# A nanobody against a Patescibacteria peptidase A2 domain

The site on this peptidase A2 domain-containing protein from the Patescibacteria group posed a mixed chemical problem. Aromatic and aliphatic side chains on its strands and helices lay among histidines, glutamates and exposed backbone, so a binder had to cover greasy surface while accommodating the polar groups beside it.

Target sequence: MQHNTYPYFHLQENIYKPWIEVRLGSPLTHKVLPHPVVALIDSGADVCFCSDALASYLGVASTKKNVKKEKFTAANNQIFTAYKINLRLYACGREYICPFFICSELPHETPIILGQKGFFTNHKILFDFPNKLMEIDTL

Starting nanobody: DVQLVESGGGLVQPGGSLRLSCAASESLFEFYPMAWYRQGPGEQRELVAVIASGGLSNYADSVKGRFTISRDNAKNMVYLLMSNLRPEDTAVYYCNRYRDEPWGQGTQVTVSS

In silico complex, binder last:
Amino acid sequence: MQHNTYPYFHLQENIYKPWIEVRLGSPLTHKVLPHPVVALIDSGADVCFCSDALASYLGVASTKKNVKKEKFTAANNQIFTAYKINLRLYACGREYICPFFICSELPHETPIILGQKGFFTNHKILFDFPNKLMEIDTL
Amino acid sequence: DVQLVESGGGLVQPGGSLRLSCAASESLFEFYPMAWYRQGPGEQRELVAVIASGGLSNYADSVKGRFTISRDNAKNMVYLLMSNLRPEDTAVYYCNRYRDEPWGQGTQVTVSS
Repeated sequence: MQHNTYPYFHLQENIYKPWIEVRLGSPLTHKVLPHPVVALIDSGADVCFCSDALASYLGVASTKKNVKKEKFTAANNQIFTAYKINLRLYACGREYICPFFICSELPHETPIILGQKGFFTNHKILFDFPNKLMEIDTL
Repeated sequence: DVQLVESGGGLVQPGGSLRLSCAASESLFEFYPMAWYRQGPGEQRELVAVIASGGLSNYADSVKGRFTISRDNAKNMVYLLMSNLRPEDTAVYYCNRYRDEPWGQGTQVTVSS
């Protein structure tokens, strides 16, 4: 069990974002992102998402015949499709295989969303907004 | 491999302005928070400004209201507009990914007298 403390990203006067920096890798291609990338910790997401640009860098993007596409509904009720790929997530002082859904509809500022299945199932998270801190325990 | 090239430094009088540029050759540039750092004579390297991929930014207290960071993700560029320059702003300025080590050559800004 490991405990980490992360500050909120402080942007423009009173904007604080629950972002942490992570790396992704592919156990299939053995590629790893060359630098940490910002991920949104989002308890409102059922699963983890990754942009298709990052998946392409890792050599796992595009239409793979052995990957099942699934439908999702965004907050604005727009339907989109994504497909599941297992990636190696380097986060919170450890690495593990985490299922990600690859889609092209993610904002540039959060190309990775860490959702309930895959991230929250493996971490206990305290959002301490008054102190602008997040505390994350690995389970 | 990412190459970061800073430019736009020079000699300027107190109260003057200068615009620094940073060119990146990385295909994932649009996903990295970017920052400007500086190191003055005999000083430790310090963060000057940071800009998230979507354009939200923050500044060191010493430069708030005088400096503006911006980016152009289509051109892989980061800029630092420096206004009302002071002798204390004299430093080598470095561009890099936020919380990564500066490793370019930097660009010298000298605010004379």

Every structure and every effect on binding described here came from a prediction model, and none was measured. Residues are numbered sequentially along each chain, not by an antibody scheme. Each trial edited the template, meaning the best design up to that point, and was compared with it.

## Trial 1: F31D

The binder's Phe31, in CDR1, lay against target Ala53, Leu54, His108 and Pro111. With aspartate there, the model rated the nanobody far less likely to bind, and the template was kept. No reliable pose emerged. A short, charged side chain probably could neither cover this largely nonpolar patch nor repay the cost of shedding its water.

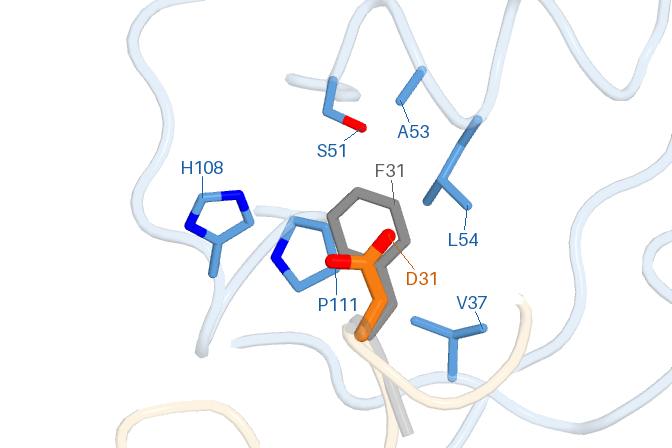
F31D laid onto the template's pose near target Ala53, Leu54, His108 and Pro111, with the old side chain gray, the new one orange and target residues blue. Each close-up shows one of several predicted models, with close polar atoms joined by dashes; the text follows the consensus of the predictions, so the two can differ.

## Trial 2: F31Y

Tyrosine added just a hydroxyl to the same ring, which rested on target Ala53, Leu54, His108 and Pro111. Binding became far less likely by the model, so Phe31 stayed. The complex could not be placed with confidence. Aromatic character alone was evidently insufficient, perhaps because the hydroxyl lacked room or a hydrogen-bond partner.

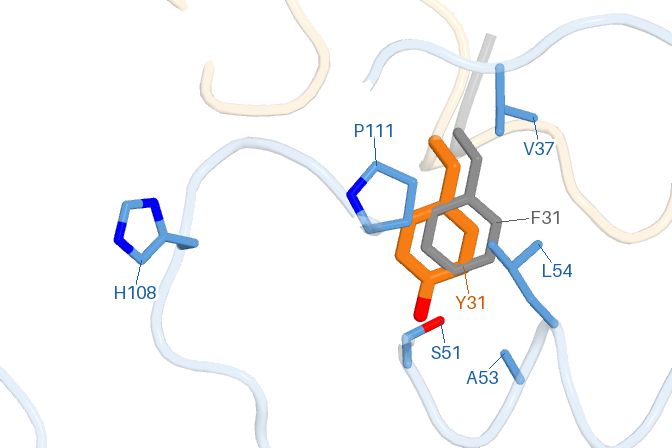
F31Y beside target Ala53, Leu54, His108 and Pro111.

## Trial 3: P33I+G54E+S57T

In the binder, Pro33 touched target Val38, Gly54 grazed Glu109, and Ser57 made a backbone-to-backbone hydrogen bond with Gln12. The predicted likelihood of binding hardly moved, and the edits were not adopted. Ile33 reached target Phe9 and Trp19 as well as Val38, Glu54 only brushed Trp19 and Glu109, and Thr57 preserved the backbone bond. Binder Ser53 lost its contact with Glu109. Gains and losses may have cancelled.

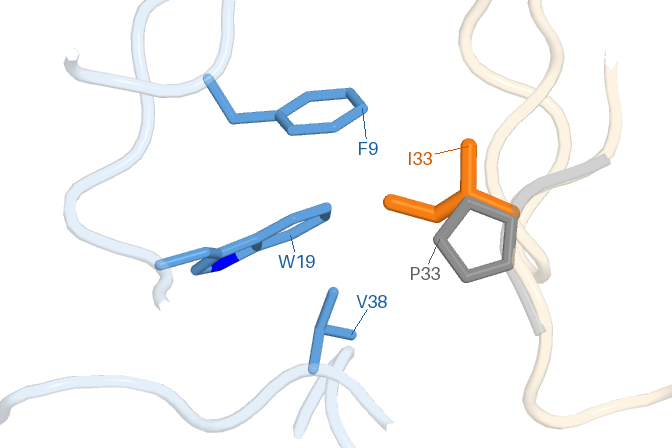
P33I with target Phe9, Trp19 and Val38.

## Trial 4: L56G

Leu56, in the binder's CDR2, packed against target Leu11, Gln12 and Ile15. The glycine variant was less likely to bind, by the model, and was dropped. Its pose was uncertain. Removing the side chain may have cost contact and loosened the backbone next to the hydrogen bond made by binder Ser57.

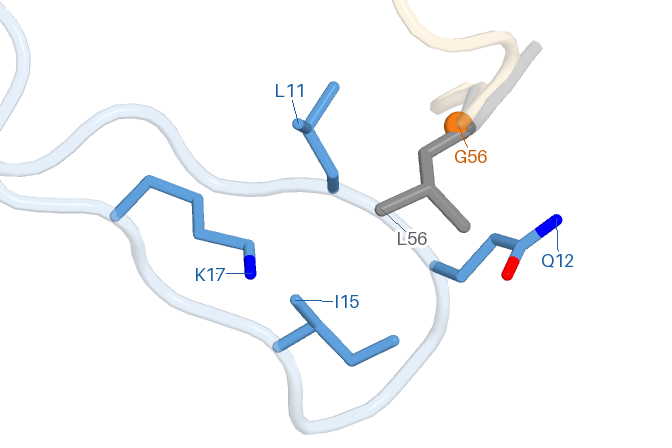
L56G laid onto the template's pose near target Leu11, Gln12 and Ile15.

## Trial 5: L28V

The binder's Leu28, in CDR1, rested on the helical target residues Leu54 and Tyr57. Valine lowered the modelled likelihood of binding, leaving the template unchanged. No trustworthy pose was found. Valine is also nonpolar, but it is shorter and branches nearer the backbone, so it may have fallen short of the helix.

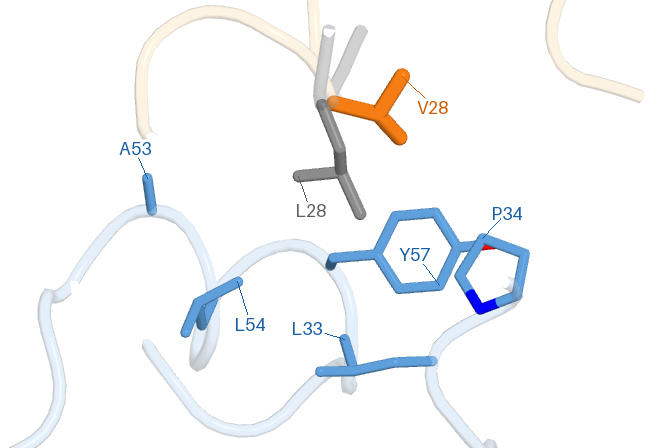
L28V near target Leu54 and Tyr57.

## Trial 6: L56R+Y98E+D100N

Binder Leu56 contacted target Leu11, Gln12 and Ile15, while in CDR3 Tyr98 lay on Phe9 and Asp100 hydrogen-bonded to His35. The model judged the triple variant far less likely to bind, and it was discarded. It gave no dependable pose. Trading two packing side chains for charged ones was a plausible cause, though no single edit could be blamed.

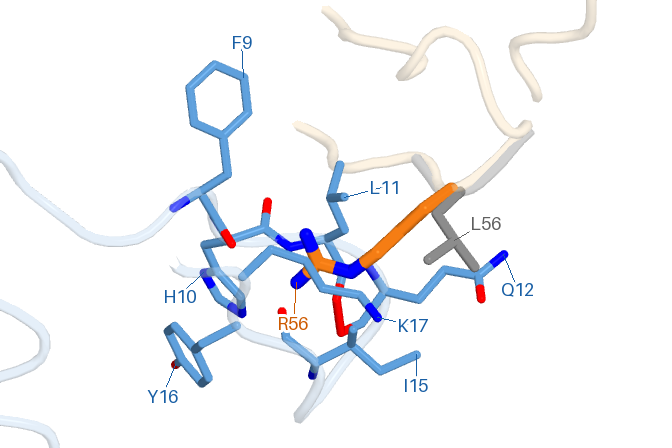
L56R laid onto the template's pose near target Leu11, Gln12 and Ile15.

## Trial 7: L28N

Asparagine replaced the binder leucine that lay on target Leu54 and Tyr57. The result was far less likely to bind in the model, and Leu28 was retained. The binding geometry was unresolved. Although close to leucine in size, asparagine ends in a polar amide, which presumably suited this hydrophobic surface poorly.

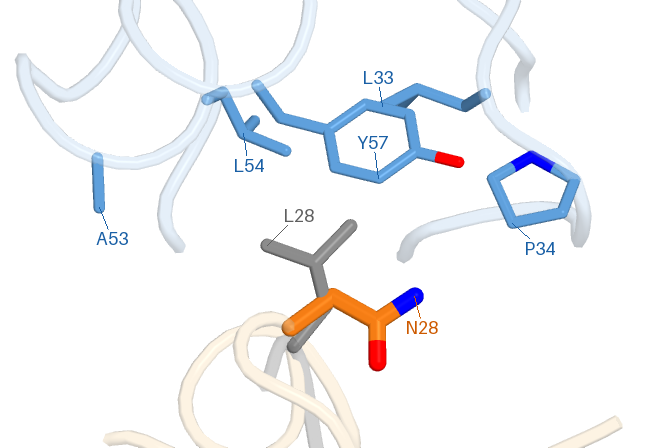
L28N near target Leu54 and Tyr57.

## Trial 8: E30D+G55H+Y98N

The binder's Glu30 packed against target His108 and hydrogen-bonded to it, Gly55 had no consistent partner, and Tyr98 touched Phe9. Predicted chances of binding fell steeply, so the template stood. The model settled on no clear pose. As in trial 6, the ring facing Phe9 had been removed, but a shorter acid at position 30 or the loss of a flexible glycine could equally have mattered.

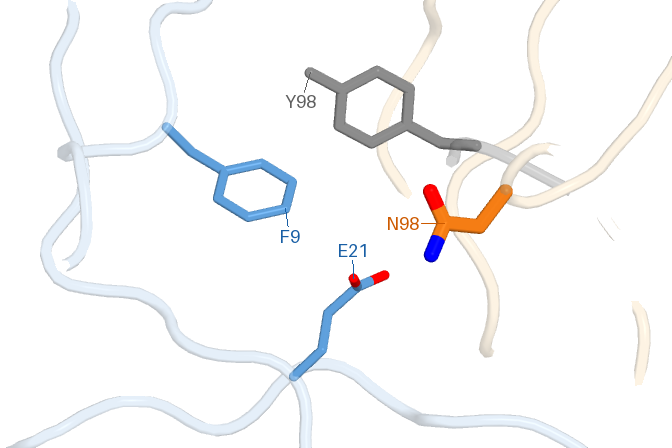
Y98N laid onto the template's pose near target Phe9 and Glu21.

## Trial 9: E30Q+P33L+S53G

Binder Glu30 was hydrogen-bonded to target His108, Pro33 sat on Val38, and Ser53 touched Glu109. Together the edits made the nanobody more likely to bind, by the model, and this variant became the template.

Leu33 spanned target Phe9, Glu21 and Val38, whereas Gln30 only skimmed His108, and Gly53 skimmed His108 and Glu109. Binder Val50 gained contact with Phe9, and Ala52 left Leu11. Fuller coverage of the target's strands may have helped, but isoleucine had also extended that coverage in trial 3 without a net gain, and none of the three edits was tested alone.

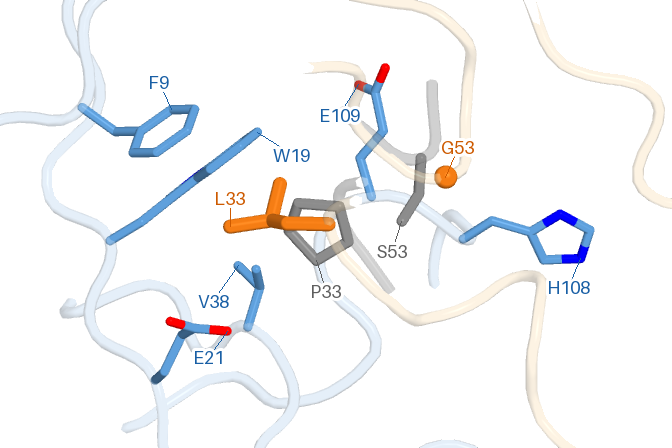
P33L and S53G with target Phe9, Glu21, Val38, His108 and Glu109.

## Trial 10: L28R

In the new template, binder Leu28 still met target Leu54 and Tyr57. Arginine made binding far less likely according to the model and was not kept. No convincing pose was produced. Its long, charged side chain probably matched neither the shape nor the chemistry of the patch.

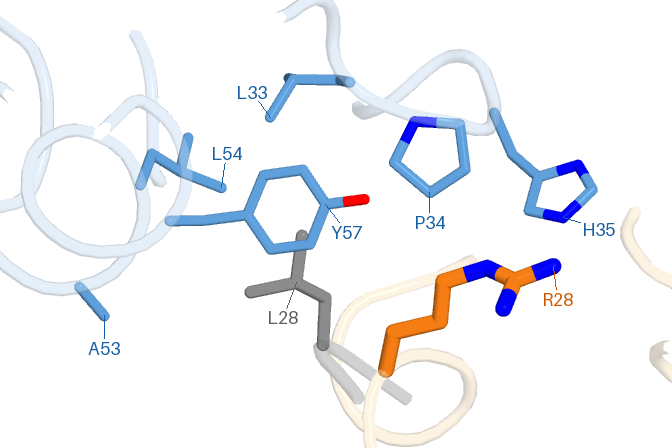
L28R laid onto the template's pose near target Leu54 and Tyr57.

## Trial 11: S57H

The binder's Ser57 held target Gln12 through a hydrogen bond between their backbones. With histidine, the model found binding more likely, and the edit was carried forward. His57 kept that bond and also packed against Gln12. The added contact apparently outweighed the loss of hydrogen bonds from binder Asn58 to target His10 and from binder Asp100 to target His35.

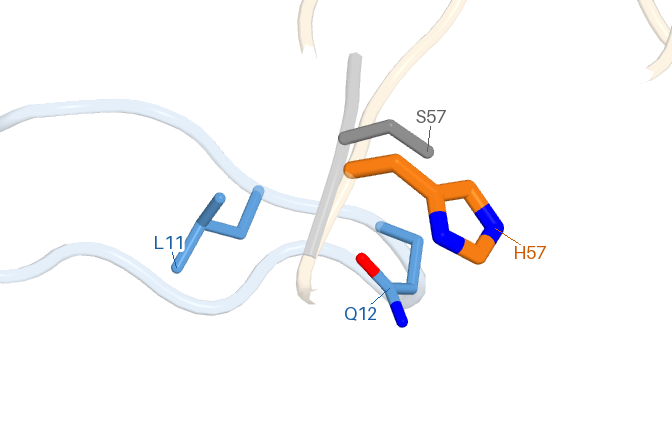
S57H with target Leu11 and Gln12.

## Trial 12: G54K

By now the backbone of binder Gly54 was hydrogen-bonded to target Glu109. Lysine left the nanobody about as likely to bind in the model, so the template did not change.

Lys54 bonded to the backbone of target His108 and lay along Glu109 without forming a salt bridge. Binder Leu28 picked up Pro34 and Leu56 picked up Gln12, but Phe31 lost His108, Val50 lost Phe9, and Gly55 lost its backbone bond to Glu109. The edit seemed merely to redistribute contacts.

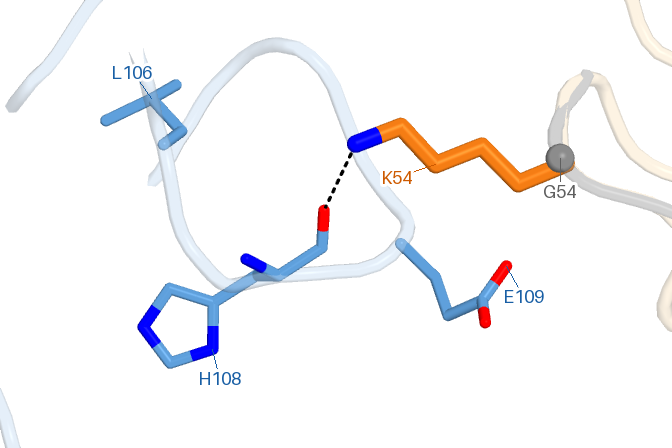
G54K with target Leu106, His108 and Glu109.

## Trial 13: A52M

The binder's small Ala52 sat against target Trp19 and Glu109. The methionine variant was rejected as far less likely to bind, by the model. Met52 kept those neighbors and added target Phe9 and Val38, yet the backbone bond between binder His57 and target Gln12 disappeared. The extra bulk may have wedged CDR2 away from the strand.

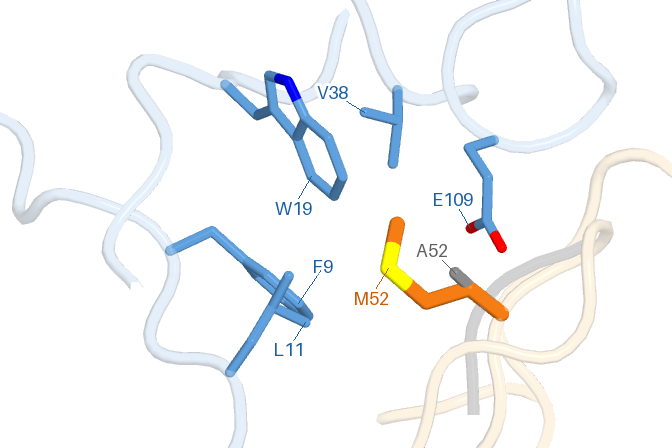
A52M among target Phe9, Trp19, Val38 and Glu109.

## Trial 14: L28W

Tryptophan put a large ring system where binder Leu28 touched target Leu54 and Tyr57. The modelled likelihood of binding dropped sharply, and the leucine stayed. Trp28 contacted Tyr57 but not Leu54. A new salt bridge from binder Arg99 to target Glu21 and the restored bond from Asp100 to His35 did not compensate. Taken with valine, asparagine and arginine, this suggested that the patch selected for leucine's shape as well as its nonpolar character.

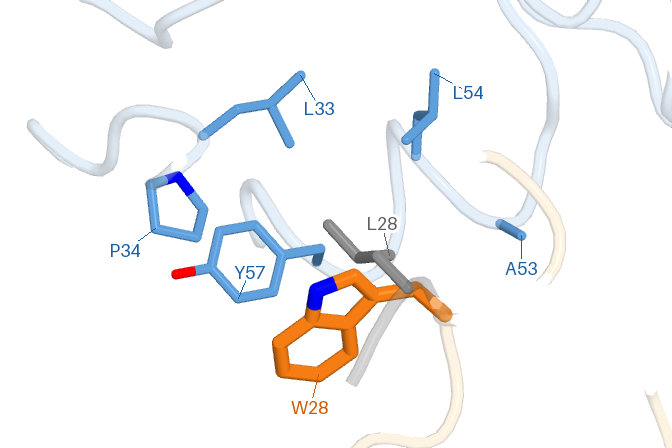
L28W near target Leu54 and Tyr57.

## Trial 15: Q30E+G55R+H57K

Binder Gln30 lay against target His108, the Gly55 backbone bonded to Glu109, and His57 both packed on Gln12 and bonded to its backbone. By the model, this combination was less likely to bind, and it was set aside. Glu30 still touched His108 and both backbone bonds survived, but Arg55 formed no salt bridge and Lys57 did not pack against Gln12. That lost packing fitted the lesson of trial 11, although the other edits may have contributed.

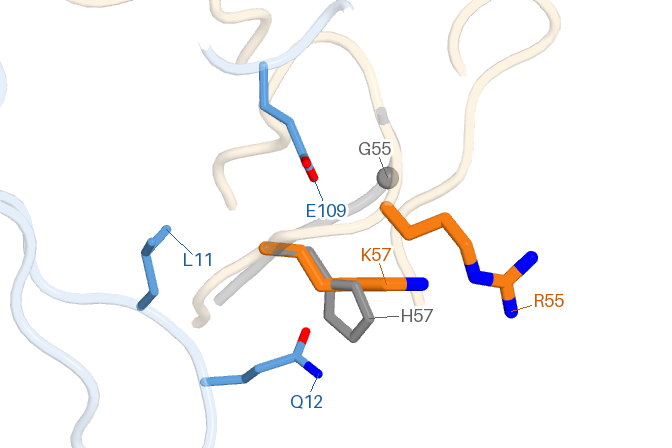
H57K and G55R with target Leu11, Gln12 and Glu109.

## Trial 16: L56D

Binder Leu56 now touched target Leu11 and Glu109, with a backbone hydrogen bond to the latter. Aspartate raised the predicted likelihood of binding and entered the template.

Asp56 kept the same contacts, despite bringing its negative charge close to Glu109. Binder Tyr59 gained contact with target Gln12, and Asp100 regained its bond to His35. Those changes may have helped, but the local contacts did not explain the gain. In this template, position 56 evidently did not need a hydrophobic side chain.

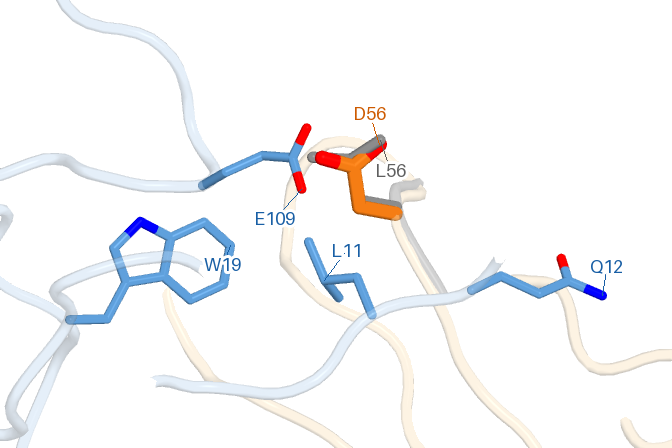
L56D with target Leu11, Gln12, Trp19 and Glu109.

## The final design: E30Q+P33L+S53G+L56D+S57H

The best design overall combined the edits of trials 9, 11 and 16. The model placed its interface confidently and rated it far more likely to bind than the starting nanobody.

Final sequence: DVQLVESGGGLVQPGGSLRLSCAASESLFQFYLMAWYRQGPGEQRELVAVIAGGGDHNYADSVKGRFTISRDNAKNMVYLLMSNLRPEDTAVYYCNRYRDEPWGQGTQVTVSS

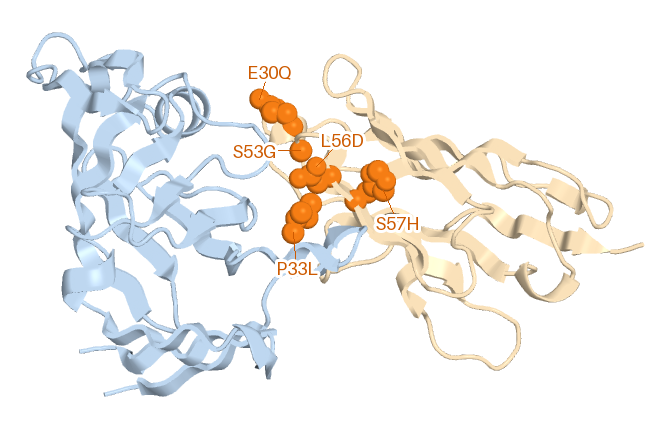
The final complex, with the target pale blue, the binder pale orange and side chains that differ from the start as orange spheres.

## What this target wanted from a binder

The predictions favored closely fitted nonpolar side chains in CDR1: leucine at binder position 28 against target Leu54 and Tyr57, and phenylalanine at 31 against Ala53, Leu54, His108 and Pro111. Leu33 covered target Phe9 and Val38, though its benefit was never separated from that of Gln30 and Gly53.

In CDR2, they favored a small residue at 52 next to target Trp19, and histidine at 57, whose side chain added to a backbone bond with Gln12 and was itself hydrogen-bonded to that residue in the final design. At 56, aspartate was preferred to leucine, while glycine fared poorly in the starting design. In CDR3, Arg97 and Asp100 bonded to target His35, and Tyr98 lay on Phe9, although none of these was edited alone.

The predictions argued against changing the shape or polarity of binder residues 28 and 31, crowding position 52, and, more tentatively, removing the ring at 98. Adding positive charge near target Glu109 brought no predicted gain, and more contacts were no advantage where the backbone pairing with Gln12 was lost.